Engineer: A phenylalanine sits in a glycine-rich loop of our target, a TIGR00266 family protein. The target sequence is: MKYKIIGSTMQHLILELEPGEVVTAESGRLLFMSDNVKMETKVKGGFLGGLKRKIAGESFFMVYFSPVKGPGIVGFAAESPGKIIPVELGPGESMICQRDAFVASEESVEIEAAFVRRLGAGLFGGEGLFLQRVTGPGTFFVNIGGEIIEYNLEEGQRLLVDTSCVGMFQPSVTYEIRRIRGVRNILFGGESLFLVELTGPGKVWLQSMPVRELAREIGKYLSSGERRGGGFSIDIGGFKMGR

The starting nanobody, numbered sequentially rather than by an antibody scheme, is: EVQLLESGGGLVQAGDSLRLSCAASGRTSSLSIMGWFRQAPGKEREFVAAILLILDVTYYADSVKGRFTISRDNAKNTVYLQMNSLKPEDTAIYYCAARRRSSRISGLKPSAMDYWGQGTQVTVSS

The predicted pose of the binder on its target:
């Protein structure tokens, strides 16, 4: 499977598929595909996909793509400004990544839930730490919001990270959720903070601008509009948005 | 391990139909593709037809398009090759083959397959 990553800050991923190749992706990432590509949504292979749906009330569905009658292409968008990173995994090699960072992978790559914890009923309903284990052999693609921040943690070295800013890390890195109570830094909005304590050894990749942080910043400019009864409209050349 | 067992070969006349079966046993949930290859005397093994097990997408060699149909029965872990309008050129040993989901060798070539059956002879007389 050949791939191209195009752009600098608002990237997209193009996968070139030969007959018999299959790509797995998270739902909602599709940008485009050639008209000869078959797409189907299925419950993630194996029994665990169904169990996760029961516990959290969420669907854990994967989308599958393969060309019919010749080569095809599939394009995937980054959902936020940032970078798309290809990650190559050897047989049995794994990585832990946040659910929302996963874009797509080769069929040979296995994806399973590693950790699910909701940390409140915030505006987005999905706040918390949601981790997937991704196991090779093969290539998978992650979308890191903003800039990529990398650290190599030594054995016993700890790093405290906002839960939304965790991108991915090597499975040798251990983690624990910390709740911070008490006086809030007013500059950060005054809410309780949930941090992830990452303990080495191993490499970690952090996000400088995860989608939730971006939405929070944008929300500062939208709060006054709520008193006028809701939505907004944008007129772009005769098209209407924001319905 | 996966084992593949072909059946349904035989001697037929040009224009006749024949149905091959391939029963898979063992760790069949690990498979991504099942299909059929054939080898005529003095020739290399060539692709005939395949089916992607996750999406039911079918592929055919140009020489058999419109005449052969690949299908499967998930309950029996069996793949079928319906061969219609048979020609003397279709005379070959037909092999069932399968590829694992963990395999990174792509394409519909013999080298991309992890498991092979013993083969079944199909002979088409003129």
């Amino acid at each position: 499977m050949k791939y191209k990553i195009i752009g600098s800050t608002m990237q997209h991923l193009i996968l070139e598929l030969e007959p018999g190749e299959v790509v797995t992706a998270e739902s909602g990432r599709l940008l485009f595909m050639s008209d000869n590509v078959k797409m189907e949504t299925k419950v993630k292979g194996g029994f665990l996909g169904g169990l996760k749906r029961k516990i959290a009330g969420e669907s854990f569905f994967m989308v599958y793509f393969s060309p019919v009658k010749g080569p095809g292409i599939v394009g995937f968008a980054a959902e936020s400004p940032g970078k798309i990173i290809p990650v190559e995994l050897g047989p049995g090699e794994s990585m832990i990544c946040q659910r929302d960072a996963f874009v797509a992978s080769e069929e040979s790559v296995e994806i399973e839930a590693a950790f699910v914890r909701r940390l409140g009923a915030g505006l987005f309903g999905g706040e918390g730490l949601f981790l997937q284990r991704v196991t090779g052999p093969g290539t998978f693609f992650v979308n890191i919001g903003g800039e990529i921040i990398e650290y190599n943690l030594e054995e016993g070295q700890r790093l405290l990270v906002d839960t939304s800013c965790v991108g991915m890390f090597q499975p040798s890195v251990t983690y624990e959720i910390r709740r911070i109570r008490g006086v809030r830094n007013i500059l950060f909005g005054g809410e309780s903070l949930f941090l992830v304590e990452l303990t080495g050894p191993g490499k970690v990749w952090l996000q400088s601008m995860p989608v939730r942080e971006l939405a929070r910043e944008i929300g500062k400019y939208l709060s006054s509009g709520e008193r006028r009864g809701g939505g907004f409209s944008i007129d772009i050349g005769g098209f209407k948005m924001g319905r | 391990e996966v084992q593949l067992l072909e059946s349904g070969g035989g001697l037929v006349q040009a224009g006749d139909s024949l149905r091959l079966s391939c029963a898979a046993s063992g760790r069949t949930s690990s498979l991504s593709i099942m299909g059929w290859f054939r080898q005529a005397p003095g020739k290399e093994r060539e692709f005939v037809a395949a089916i992607l097990l996750i999406l039911d997408v079918t592929y055919y060699a140009d020489s058999v398009k419109g005449r052969f149909t690949i299908s499967r029965d998930n309950a029996k872990n069996t793949v079928y090759l319906q061969m219609n309008s048979l020609k003397p050129e279709d005379t070959a040993i037909y092999y069932c083959a399968a590829r694992r989901r963990s395999s990174r060798i792509s394409g519909l070539k013999p080298s991309a397959m992890d498991y092979w059956g013993q083969g079944t002879q199909v002979t088409v007389s003129s």

What does I33L do?

Analyst: Every structure and binding change here is a computed prediction, not an observation. Ile33, in the binder's CDR1, rests against target Gly20. The mutant is predicted to bind better and becomes the template, the best design so far. Leucine only grazes Gly20, so the contacts don't explain the gain.

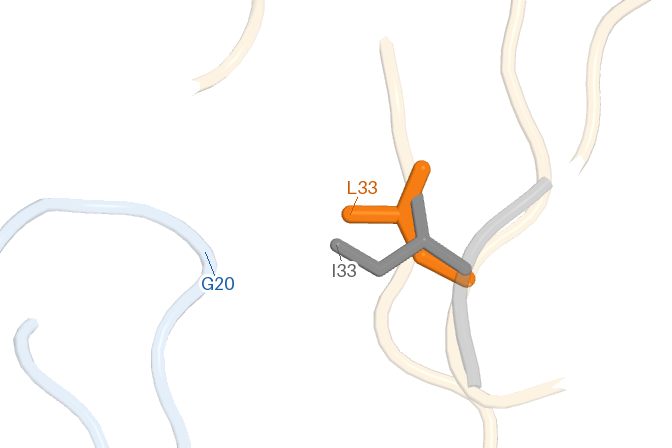
I33L beside Gly20, with the old side chain gray, the new one orange and the target blue. Each close-up shows one of several predicted models, with close polar atoms joined by dashes; the discussion ignores those that don't recur across predictions.

Engineer: And Y59S/R101Y?

Analyst: In CDR2, Tyr59 lies against target Pro19 and Gly20, hydrogen-bonding to Ser66 and the backbones of Gly20 and Pro67. In CDR3, Arg101 touches target Glu107 and forms a salt bridge with Glu110. Predicted binding is far worse, with no reliable placement of the nanobody. Serine's short reach and the lost charge are both plausible causes.

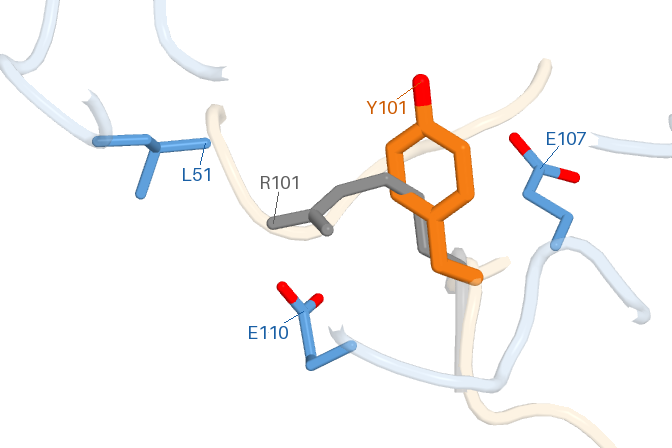
R101Y near target Leu51, Glu107 and Glu110.

Engineer: What about V57I/S106H?

Analyst: Val57 in CDR2 contacts target Lys38 and Val68; Ser106 in CDR3 touches target Glu21. This mutant is predicted to bind better, and both swaps join the template. Ile57 adds a contact with Ser66, His106 stays against Glu21, and Tyr59 loses its hydrogen bond to Ser66. Larger side chains may fill the interface more fully, though neither earns the credit alone.

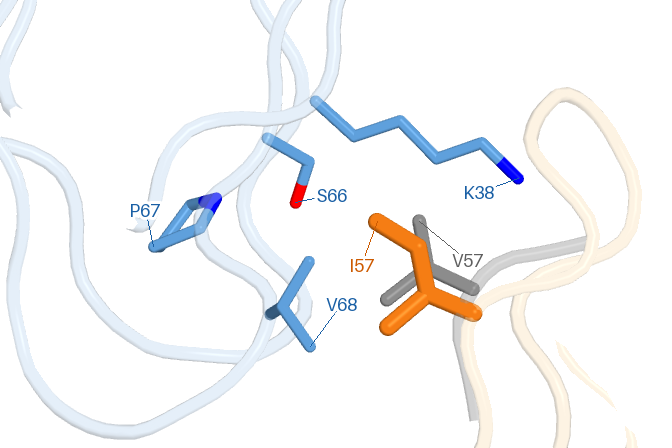
V57I among target Lys38, Ser66, Pro67 and Val68.

Engineer: How does P110L/D114N fare?

Analyst: Neither CDR3 residue has a lasting target contact. The pair is predicted to bind worse, so the template stays. The replacements make no steady contacts either, but binder Arg99 gains a salt bridge to target Glu107, and binder Leu52 loses contact with Gly20. Replacing a rigid proline and removing a charge could reshape the loop.

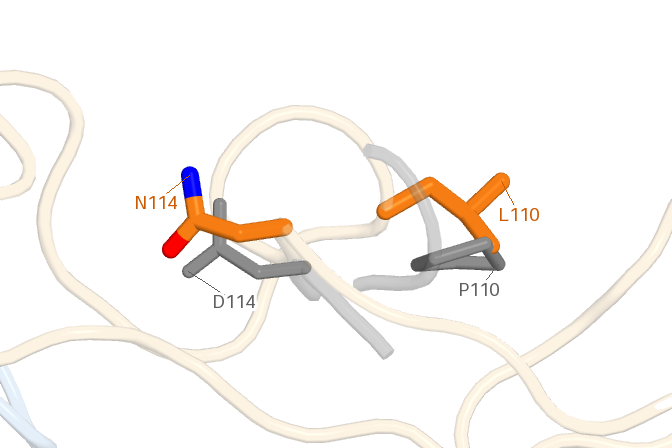
P110L/D114N, with no target residue near enough to draw.

Engineer: Take L52Y/R104K.

Analyst: Leu52 in CDR2 sits against target Gly20 and Val22. Arg104 in CDR3 forms salt bridges with target Glu88 and Glu106 and lies along Pro137 and Gly138. The mutant is predicted to bind far worse, and its position is uncertain. Tyrosine may crowd the site, or lysine may fail to span two carboxylates as arginine's broad tip can.

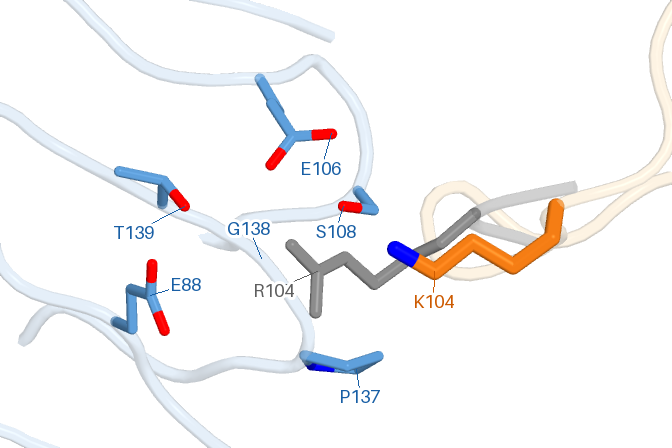
R104K near target Glu88, Glu106, Pro137 and Gly138.

Engineer: And L52Y/G107A?

Analyst: Leu52 has those same contacts, while Gly107 in CDR3 just brushes target Pro19. Again the mutant is predicted to bind far worse, without a dependable pose. The shared tyrosine is a suspect, although alanine could also restrict a turn that needs glycine.

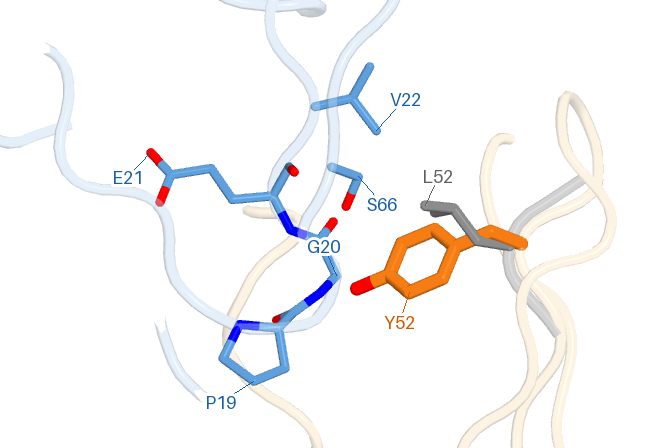
L52Y beside target Gly20, Glu21 and Val22.

Engineer: What does S111A do?

Analyst: Ser111 in CDR3 makes no persistent target contact. Predicted binding is essentially unchanged, and the swap isn't kept. Alanine also stays clear of the target, suggesting that the hydroxyl contributes little.

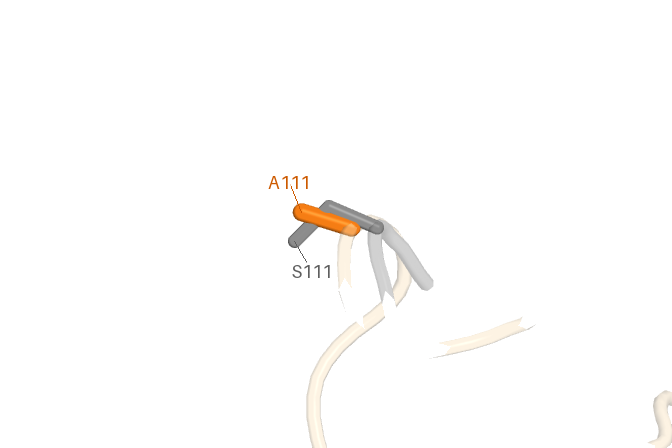
S111A, with no target residue within drawing range.

Engineer: How about L52M/I57L?

Analyst: Leu52 meets target Gly20 and Val22, and Ile57 meets Lys38, Ser66 and Val68. These swaps are predicted to make binding far worse, and no convincing complex emerges. Both remain hydrophobic, so shape probably matters at one position or both: methionine is unbranched, and leucine branches farther out than isoleucine.

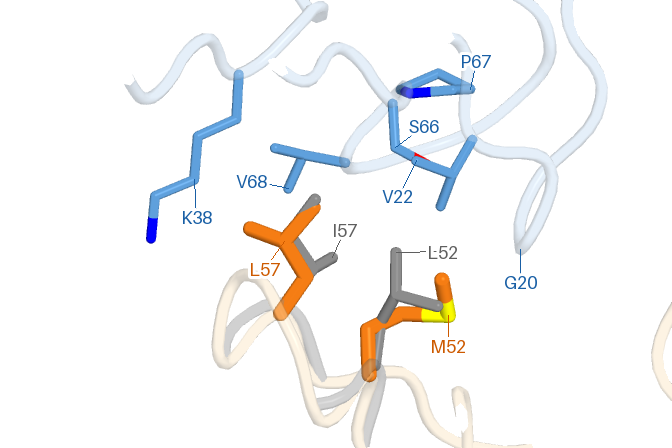
L52M/I57L near target Gly20, Val22, Lys38, Ser66 and Val68.

Engineer: What happens with Y59W/R104G?

Analyst: Tyr59 touches target Pro19 and Gly20 and hydrogen-bonds to the Gly20 and Pro67 backbones; Arg104 bridges Glu88 and Glu106. The mutant is predicted to bind far worse and cannot be placed reliably. Tryptophan is bulkier and lacks the hydroxyl, while glycine cannot form salt bridges. Either could be responsible.

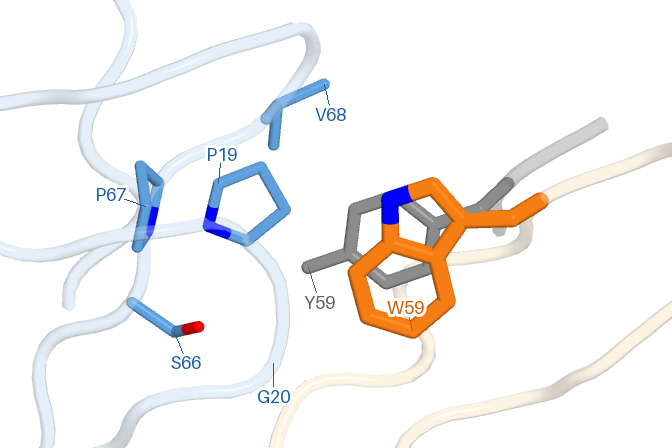
Y59W near target Pro19, Gly20, Ser66 and Pro67.

Engineer: And M34I/T58E?

Analyst: Met34 in CDR1 has no consistent target contact, and Thr58 in CDR2 skims target Val68. The pair is predicted to bind better and enters the template. Ile34 lightly touches target Phe47, while Glu58 has no steady partner. Elsewhere, binder Leu55 gains contact with Val22, and Arg99 forms a salt bridge with Glu107. The benefit may be indirect, through how the loops settle.

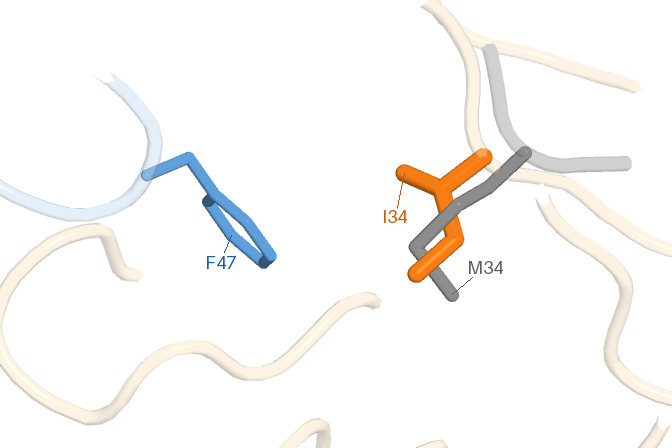
M34I near target Phe47.

Engineer: What about L55T/S102K?

Analyst: Leu55 in CDR2 nestles among target Val22, Lys38, Met39, Glu40, Tyr64, Phe65 and Ser66, with a backbone hydrogen bond to Lys38. Ser102 in CDR3 grazes target Ser108 and Pro137. This mutant is predicted to bind worse and is dropped. Thr55 retains only Glu40. Lys102 leans on Pro137, hydrogen-bonds to the Ser108 backbone and forms a salt bridge with target Glu110. Those gains apparently cannot repay the loss of leucine's packing.

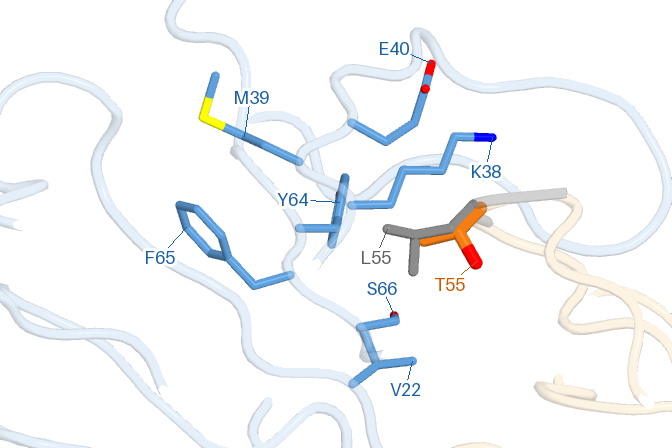
L55T among target Val22, Lys38, Glu40, Tyr64 and Ser66.

Engineer: And L55Y/R104K?

Analyst: Leu55 fills that same patch, and Arg104 pairs with target Glu88 and Glu106. Binding is predicted to be far worse, with no trustworthy pose. The ring may be too large for leucine's place, but the lysine also appears in an earlier setback, so the cause is unresolved.

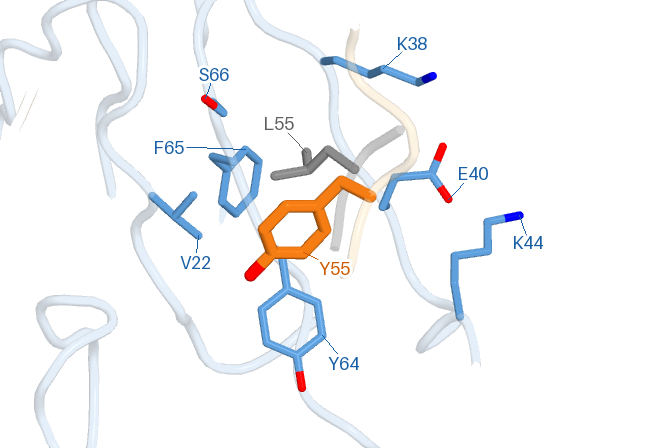
L55Y near target Val22, Lys38, Glu40 and Tyr64.

Engineer: How does I54V compare?

Analyst: Ile54 in CDR2 contacts target Val22, Leu48 and Tyr64. The mutant is predicted to bind about as well, and the template keeps isoleucine. Valine holds only Tyr64, which suggests the other contacts add little.

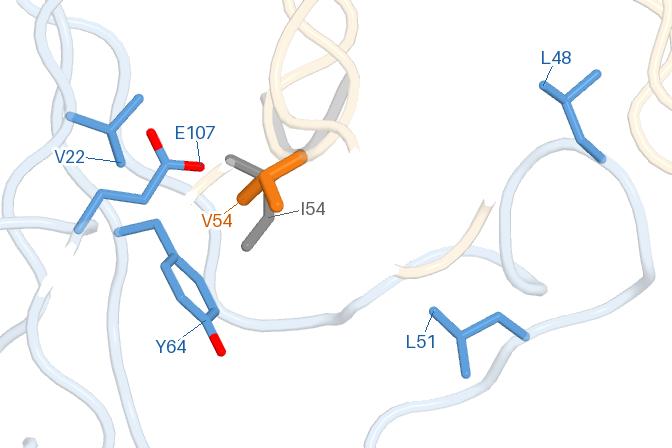
I54V near target Val22, Leu48 and Tyr64.

Engineer: What does R101T do?

Analyst: In the current template, Arg101 lies against target Leu51 and Glu107 and shares a backbone hydrogen bond with Ser108. With threonine, the design is predicted to bind worse. Only the Glu107 contact survives. Arginine's length probably helps it reach Leu51, and its charge suits the acidic surroundings.

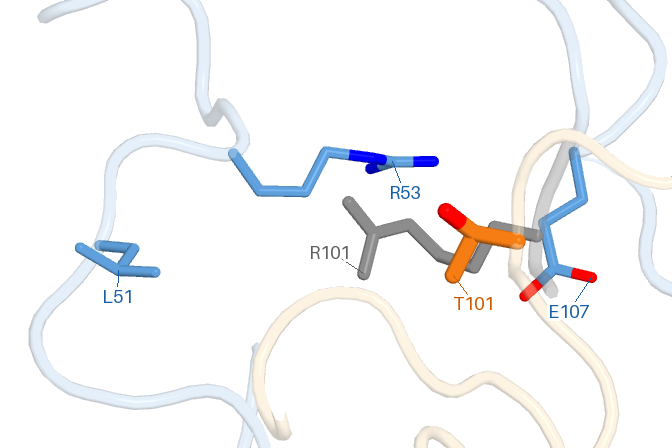
R101T near target Leu51, Arg53 and Glu107.

Engineer: And Y59S by itself?

Analyst: Tyr59 rests on target Pro19 and hydrogen-bonds to the Gly20 and Pro67 backbones. This single swap is predicted to bind far worse, leaving no credible pose. Serine keeps a hydroxyl but presumably cannot deliver it that far or replace the ring. This swap alone could account for the Y59S/R101Y result.

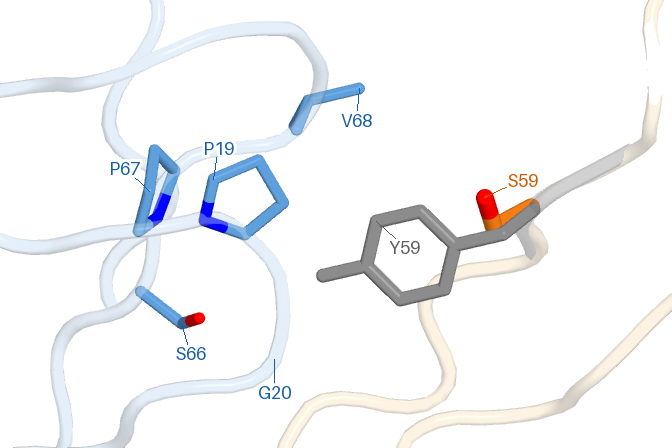
Y59S near target Pro19, Gly20 and Pro67.

Engineer: What about R101A/H106S?

Analyst: Arg101 contacts target Leu51, Glu107 and Ser108, and His106 leans on Glu21. The pair is predicted to bind worse and isn't kept. Ala101 preserves the Glu107 contact and the backbone bond to Ser108 but loses Leu51. Binder Ser106 touches and hydrogen-bonds to Glu21. Arg104 adds packing against target Glu106, while Leu52 loses Gly20 and Leu55 loses Val22. Both small residues at 101 give up Leu51 and the charge, a plausible common cause, though the histidine's removal may contribute.

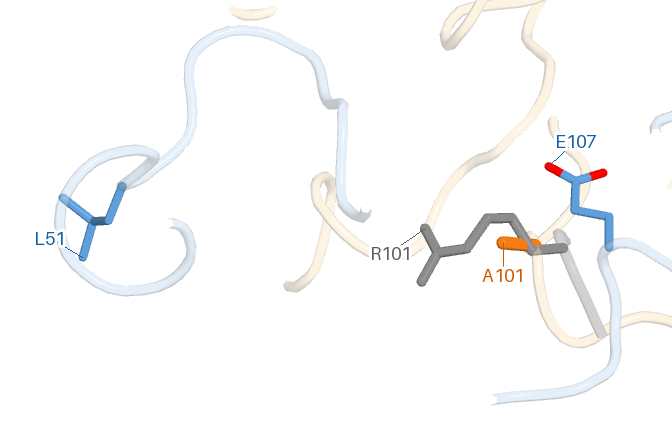
R101A near target Leu51 and Glu107.

Engineer: And S29Y/R104N?

Analyst: Ser29 in CDR1 shares a backbone hydrogen bond with target Phe47; Arg104 bridges Glu88 and Glu106. The mutant is predicted to bind far worse, with its placement unresolved. Asparagine is short and neutral, so it probably cannot hold both glutamates, and tyrosine might disturb the loop beside Phe47.

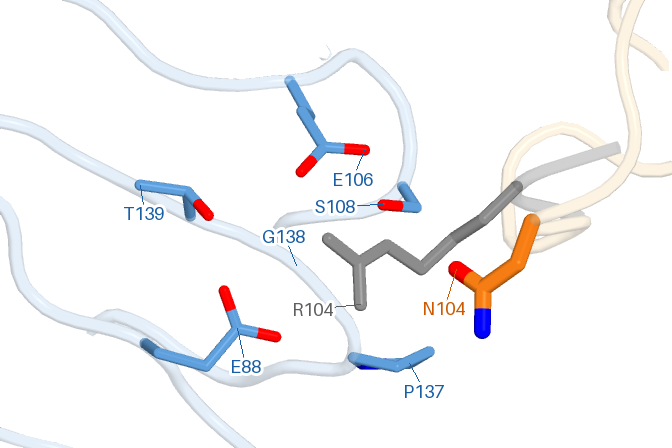
R104N near target Glu88, Glu106, Pro137 and Gly138.

Engineer: Which design comes out best overall?

Analyst: The template carrying I33L/M34I/V57I/T58E/S106H. It is predicted to bind far better than the start, with moderate confidence in the modelled interface. Its sequence is: EVQLLESGGGLVQAGDSLRLSCAASGRTSSLSLIGWFRQAPGKEREFVAAILLILDIEYYADSVKGRFTISRDNAKNTVYLQMNSLKPEDTAIYYCAARRRSSRIHGLKPSAMDYWGQGTQVTVSS

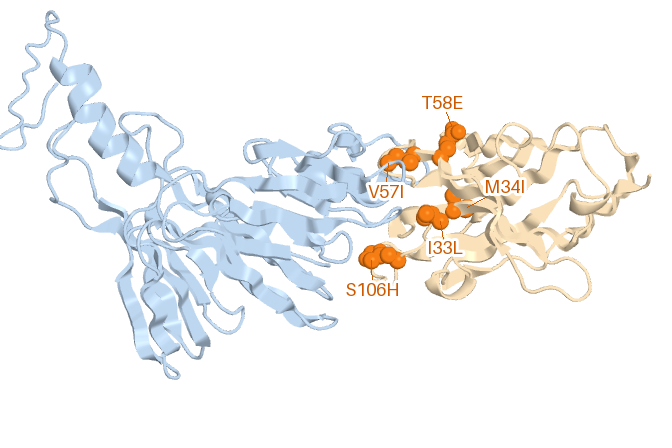
The final complex, with the target pale blue, the binder pale orange and changed side chains as orange spheres.

Engineer: So what does this target want from a binder?

Analyst: The predictions favor a closely fitted, hydrophobic CDR2: leucine at 52 against target Gly20 and Val22, leucine at 55 beside Lys38 and Tyr64, and isoleucine at 57 against Val68. Position 54 accepts isoleucine or valine. Tyrosine at 59, reaching the target backbone, has the clearest support from a single swap.

In CDR3, they favor long, positive side chains: Arg99 and Arg101 near target Glu107, and Arg104 between Glu88 and Glu106. Target Phe47 is cradled by binder Thr28, Ser29 and Leu53 and framework residues Ala24, Arg72, Asn77 and Val79, a largely untested arrangement.

The predictions argue against shortening Tyr59 or Arg101. They also discourage replacing Leu52, Leu55 or Arg104, even with similar chemistry, although each of those changes only alongside another swap.